Shaping a minibinder against a Tox-SHH domain

The binder covers a mostly helical, lysine-rich surface of a Tox-SHH domain-containing protein from Candidatus Nucleicultrix amoebiphila. All structures and binding effects here are computational predictions, with no experimental measurements behind them.

Target sequence: MGEYRHTGGHHVHAKKAFEGHINYDPKKGFSISNEYMKSLGIDHLKVTSTQRRLFGELAKSGKPNTLKEHTRIAVESLVSGGEGKLTYNQARNIVSKSLKSLKAANVKTPTTIPWNS

Starting binder, 93 residues: QRRRFRRIRRLAREIDRLAEEQEAAAEQSSSPRSARLNDIVQGGYGYFMLEYYDLEDEEEELSDDHPALIRLERGMRRFIRILRLVRRIRRNQ

Predicted structure:
Amino acid sequence: MGEYRHTGGHHVHAKKAFEGHINYDPKKGFSISNEYMKSLGIDHLKVTSTQRRLFGELAKSGKPNTLKEHTRIAVESLVSGGEGKLTYNQARNIVSKSLKSLKAANVKTPTTIPWNS
Amino acid sequence: QRRRFRRIRRLAREIDRLAEEQEAAAEQSSSPRSARLNDIVQGGYGYFMLEYYDLEDEEEELSDDHPALIRLERGMRRFIRILRLVRRIRRNQ
């Protein structure tokens, strides 16, 4: 896992959330490779599908579109979309590295809710 | 004056340093004991760093004596002691 330009695969925080953000570079987005997901028996499409569903729920909830909510969604998409192949401890560890990367790049606020507009 | 948040920020930097050290050390061993130590490090790191980043976004809105900051500082200090114990255990192997 690491920068997308080296790993490919799945952006841990959805890259669509930050489209147009002056400081966001999707090639540097913290990601897990397809090889990593395959080694755990994780279907990348199920992880993304879970992400999309949870962002739909965020959009309906009336909650503000915050990095906190995106971080919660990232954790849940890995655990639920990974069908328990990752524990919450493991998912939080992965997601904390992704959040650290965003904060180091001064990307502190999502620009949109992915898959909602 | 944000004295507590400055202390928490210093604690977060120390946690980052110690956890990175243990992640590197974990690559040198695959024993069941090492796996249990890795789980402790990863679980604690994720738990405290996610809370830290969440509260960091609200720093200007939180009073210095806010209960969430007090709890985070106390927990981070305890976790640093755990990280140092993990390091000590690994150095004795």
């Amino acid at each position: 896992m690491g920068e997308y330009r080296h790993t490919g695969g799945h952006h841990v925080h959805a890259k669509k959330a930050f489209e147009g953000h002056i400081n966001y570079d999707p090639k540097k987005g913290f990601s897990i490779s397809n090889e990593y997901m395959k080694s755990l028996g994780i279907d990348h499409l199920k992880v993304t599908s879970t992400q999309r569903r949870l962002f739909g729920e965020l959009a309906k909830s009336g909650k503000p579109n915050t990095l906190k909510e995106h971080t919660r969604i990232a954790v849940e998409s890995l655990v639920s979309g990974g069908e328990g192949k990752l524990t919450y401890n493991q998912a939080r560890n992965i997601v904390s590295k992704s959040l650290k990367s965003l904060k180091a790049a001064n990307v502190k606020t999502p620009t949109t809710i992915p898959w909602n507009s | 004056q944000r004295r507590r948040f400055r202390r928490i920020r210093r604690l977060a930097r120390e946690i980052d340093r110690l956890a990175e050290e243990q992640e590197a050390a974990a690559e040198q061993s695959s024993s069941p004991r090492s796996a249990r130590l890795n789980d402790i490090v990863q679980g604690g790191y994720g738990y405290f760093m996610l809370e830290y980043y969440d509260l960091e976004d609200e720093e200007e809105e939180l009073s210095d004596d806010h209960p969430a900051l007090i709890r985070l500082e106390r927990g981070m200090r305890r976790f640093i002691r755990i990280l140092r114990l993990v390091r000590r255990i690994r150095r004795n192997q």

The binder's first helix forms salt bridges to target K97 and K100, while its second lies along the target from R92 to K103 and reaches K68. Substitutions are always in the binder, and the partners they touch belong to the target. Each variant is compared with the baseline, the best design so far.

L50, on the second helix, packs against R92, V95 and S96. What does L50→I do?

Result: The variant scores far above the start and becomes the baseline. I50 keeps those partners and adds T71. Branching closer to the backbone probably fits this site better while keeping it hydrophobic.

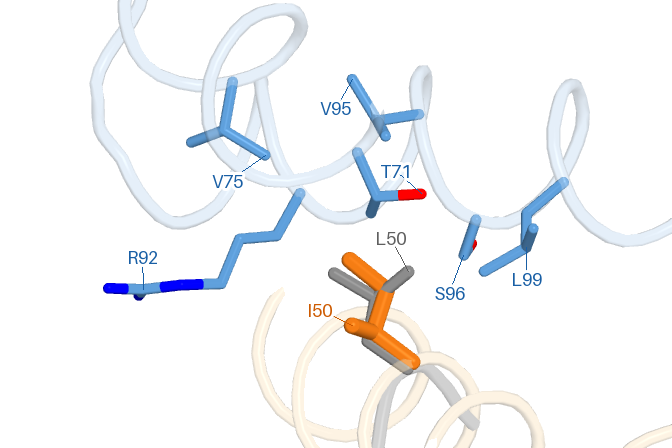
L50→I near target T71, R92, V95 and S96, with the old side chain gray, the new one orange and target residues blue. Dashes in these pictures mark polar contacts in a single prediction; the text counts only contacts that most of the models share.

On the same helix, D39 grazes N89, G46 lies lightly against R92, N93 and S96, and D54 rests on K68. How does D39→G/G46→T/D54→N fare?

Result: It is far inferior by the score, and no reliable bound arrangement emerges. Threonine may crowd a spot where glycine lets the helices approach, but no substitution is isolated.

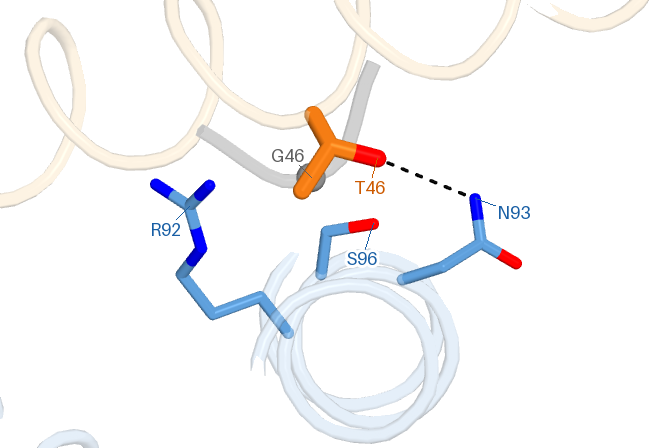
G46→T with target R92, N93 and S96.

Q42, also on the second helix, packs against N93. What follows from Q42→L?

Result: Predicted binding is worse. L42 still meets N93 and adds a backbone hydrogen bond, so the contacts do not explain the decline. A purely nonpolar side chain may suit this polar neighbor poorly.

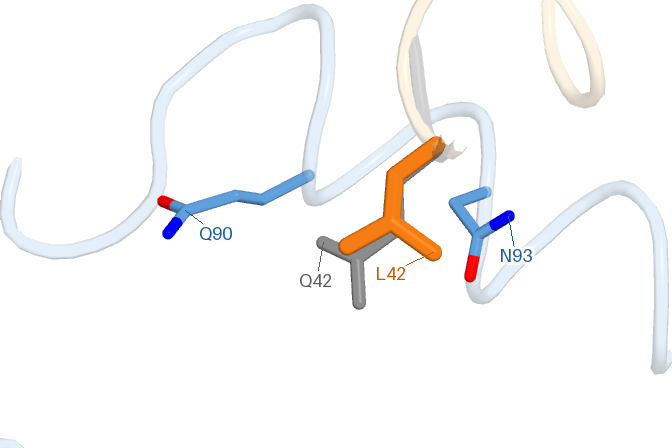
Q42→L beside target Q90 and N93.

With Q42 on N93, G43 brushing N89 and D54 against K68, what happens with Q42→K/G43→M/D54→R?

Result: This variant scores below the baseline. K42 packs on N93 with a backbone hydrogen bond, and M43 meets N89, but R54 puts positive charge beside K68. I50 loses V95, and Y53 loses its backbone hydrogen bond to K103. Repulsion or added bulk could be responsible.

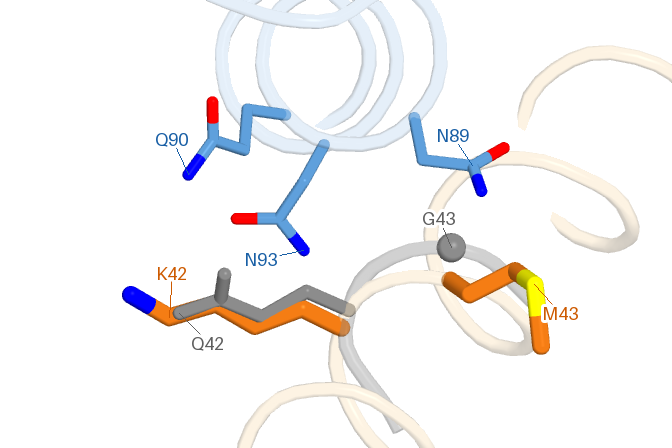
Q42→K and G43→M with target N89, Q90 and N93.

E23, on the first helix, forms a salt bridge with K97, G43 skims N89, and I50 contacts T71, R92, V95 and S96. How does E23→W/G43→N/I50→R compare?

Result: It is predicted to bind far worse, with no dependable placement on the target. Losing a salt bridge and pushing arginine toward R92 are both plausible costs.

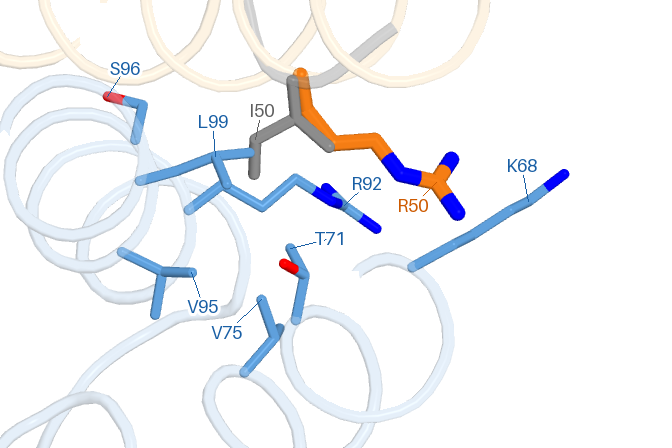
I50→R, overlaid on the baseline's pose, among target T71, R92, V95 and L99.

What does Q42→K do alone, replacing the glutamine that rests on N93?

Result: The score is about level, and the baseline stays. K42 makes the same contacts as L42 did, so a long side chain with a polar tip may be what this position tolerates. The earlier decline with Q42→K/G43→M/D54→R now points toward the other two substitutions.

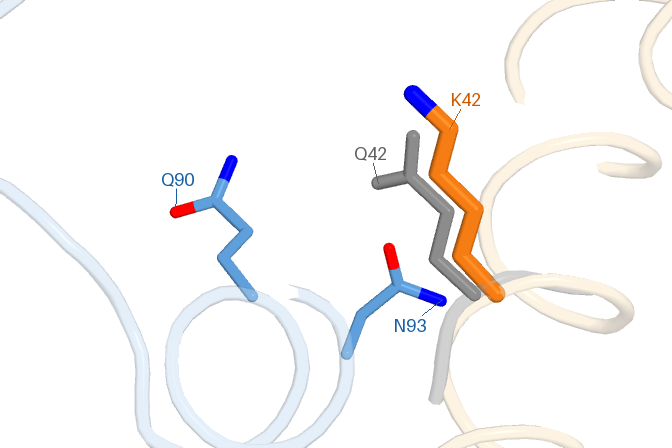
Q42→K beside target Q90 and N93.

On the second helix, Y45 packs against S96, while E56 and D57 form salt bridges with K103. What is the effect of Y45→V/E56→G/D57→V?

Result: The variant is superior by the score, and all three substitutions enter the baseline. V45 only grazes N93 and S96, G56 has no stable partner, and V57 brushes L67 and K108. The salt bridges go, as does Y53's backbone hydrogen bond to K103, but D39 gains a hydrogen bond to N89 and I50 reaches L99. The helix may settle differently, though no single substitution can take the credit.

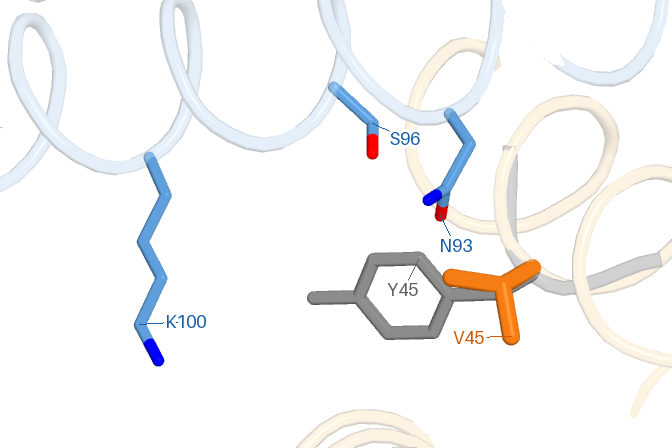
Y45→V with target N93, S96 and K100.

E23 pairs with K97, I50 now touches T71, R92, S96 and L99, and Y53 lies against L99, K100 and K103. Where does E23→L/I50→T/Y53→F land?

Result: It scores far below the baseline. F53 keeps tyrosine's partners, but L23 merely skims N93 and T50 retains only L99. New contacts from Q42 to Q90 and Y47 to R92 apparently cannot offset the lost salt bridge and thinner packing.

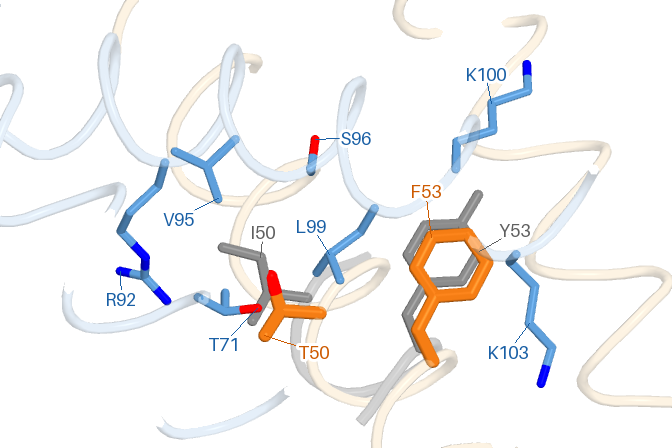
I50→T and Y53→F with target T71, R92, S96, L99, K100 and K103.

G43 makes only glancing contact with N89. What does G43→T do?

Result: Predicted binding is much worse. T43 packs against N89, but D39 loses its hydrogen bond there, and I50 loses T71 and L99. The added side chain probably nudges the helix out of place.

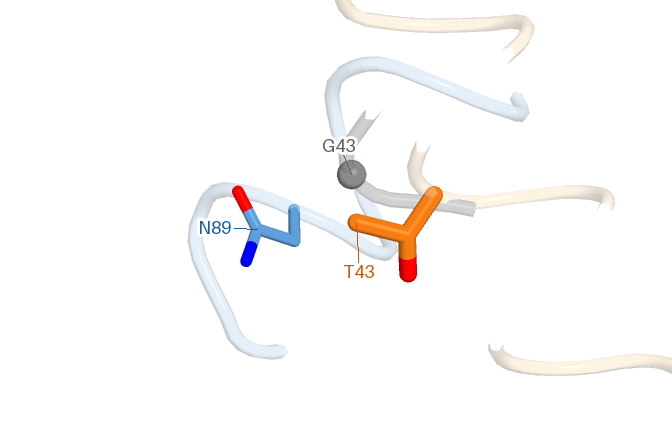
G43→T beside target N89.

R33, on the second helix, has no consistent partner, Q42 meets N93, and D54 meets K68. How does R33→S/Q42→E/D54→Y perform?

Result: By the score, it is far inferior. S33 stays unengaged, E42 keeps N93, and Y54 packs on K68 and T71 while hydrogen bonding to K68's backbone. Binder E59 gains a salt bridge to K103 and contact with K108, yet I50 loses L99. Gains at the edge may come at the center's expense, but the cause is unresolved.

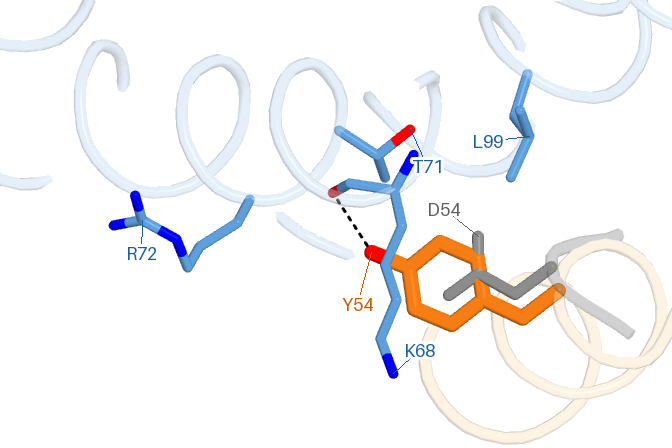
D54→Y with target K68, T71, R72 and L99.

D39 hydrogen bonds to N89, V45 skims N93 and S96, and G46 sits close to R92, N93 and S96. What comes of D39→L/V45→Q/G46→Q?

Result: The variant falls far below the baseline in score, and its position on the target is uncertain. Leucine cannot make aspartate's hydrogen bond, and glutamine may be too large for position 46.

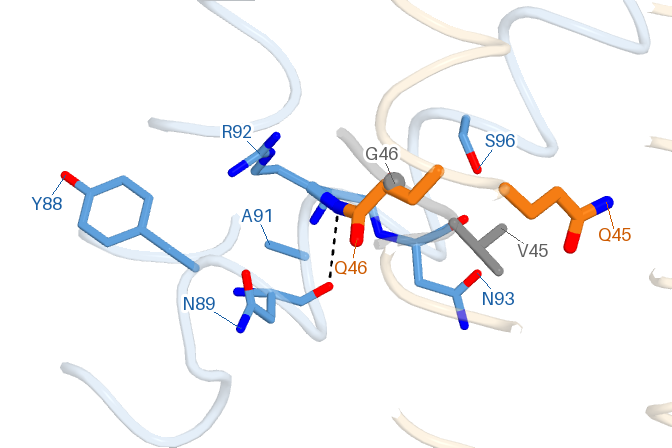
G46→Q and V45→Q near target N89, R92, N93 and S96.

D16, on the first helix, forms a salt bridge with K100, Y53 covers L99, K100 and K103, and V57 brushes L67 and K108. What about D16→E/Y53→R/V57→R?

Result: It is predicted to bind much worse, and no convincing complex forms. Glutamate preserves the charge at 16, so arginines facing a lysine-rich surface are the likelier, though unproven, cause.

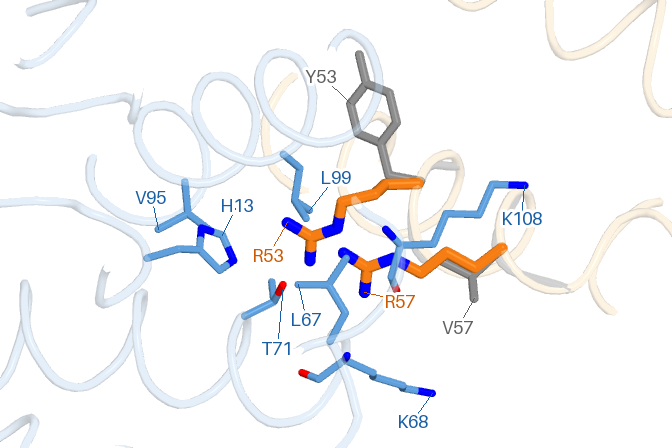
Y53→R and V57→R, overlaid on the baseline's pose, near target L67, K68, L99 and K108.

D39 hydrogen bonds to N89, G43 grazes that residue, and G46 skims R92, N93 and S96. How does D39→G/G43→S/G46→T do?

Result: It scores far lower, without a trustworthy bound structure. Removing the hydrogen-bonding side chain while enlarging both glycines plausibly prevents a close approach.

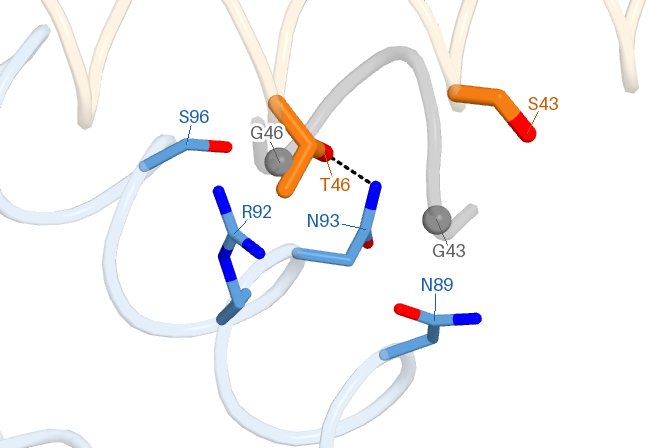
G46→T and G43→S with target N89, R92, N93 and S96.

I50 nestles among T71, R92, S96 and L99. What is the effect of I50→M?

Result: Predicted binding is far worse. M50 keeps R92 and S96 but loses T71 and L99. Hydrophobicity alone seems insufficient: leucine, methionine and, in combination, threonine all reach less of this site than isoleucine does.

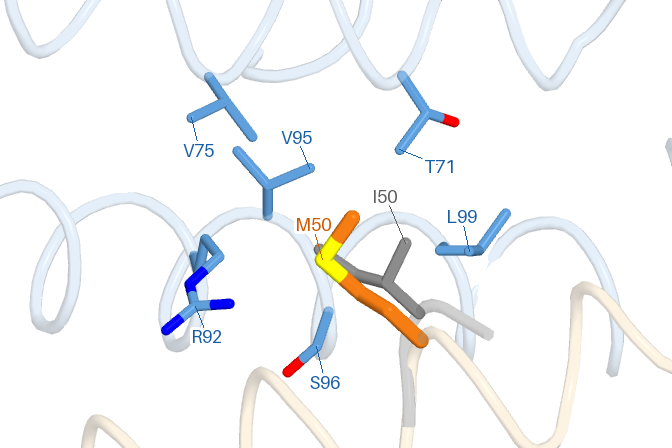
I50→M among target T71, R92, S96 and L99.

G46 lies just within reach of R92, N93 and S96. What does G46→L do alone?

Result: The variant is far inferior by the score and cannot be placed with confidence. There is probably no room for leucine, which fits the outcomes of every variant with threonine or glutamine here.

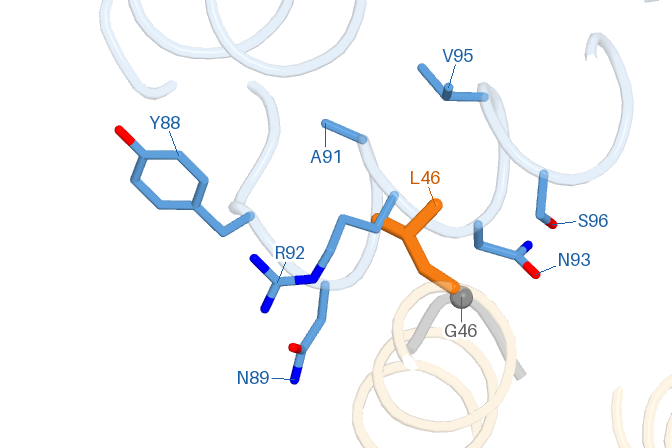
G46→L, overlaid on the baseline's pose, near target R92, N93 and S96.

D39 holds a hydrogen bond to N89. How does D39→K compare?

Result: It scores far below the baseline. K39 finds no lasting partner, and I50 loses L99. The short, acidic side chain probably helps position the helix in a way lysine cannot.

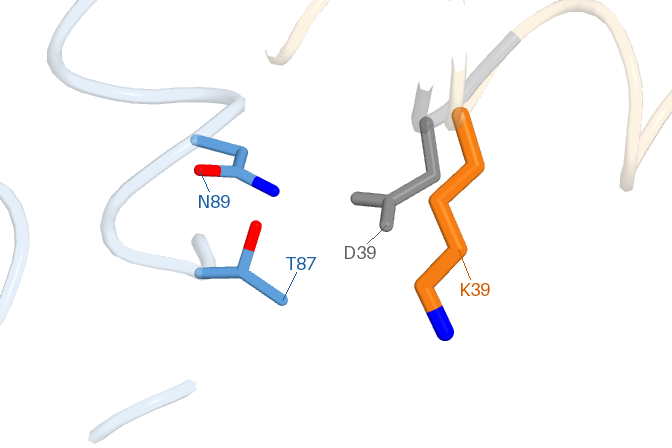
D39→K beside target T87 and N89.

The best design overall carries Y45→V/L50→I/E56→G/D57→V. It scores far above the start, and its interface is predicted with confidence.

Final binder: QRRRFRRIRRLAREIDRLAEEQEAAAEQSSSPRSARLNDIVQGGVGYFMIEYYDLGVEEEELSDDHPALIRLERGMRRFIRILRLVRRIRRNQ

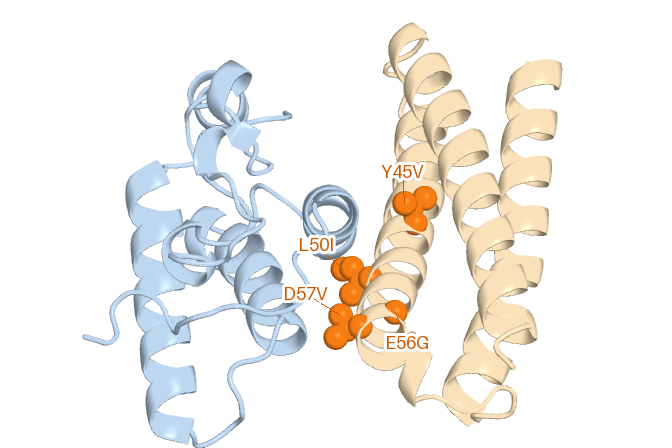
The final complex, with the target pale blue, the binder pale orange and side chains that differ from the start as orange spheres.

The predictions favor a branched hydrophobic isoleucine at binder position 50, against target T71, R92, S96 and L99, with glycines at 43 and 46 allowing close approach. They favor aspartate at 39 for N89, and glutamine or lysine at 42 for N93. The best design also keeps aromatic Y53 across L99, K100 and K103, and acidic D16, E23 and D54 facing K100, K97 and K68, though none of these was changed alone. Salt bridges to K103 appear dispensable. The predictions argue against bulk at 43 or 46, lysine at 39, leucine at 42, methionine at 50 and, less certainly, arginines aimed at this positively charged surface.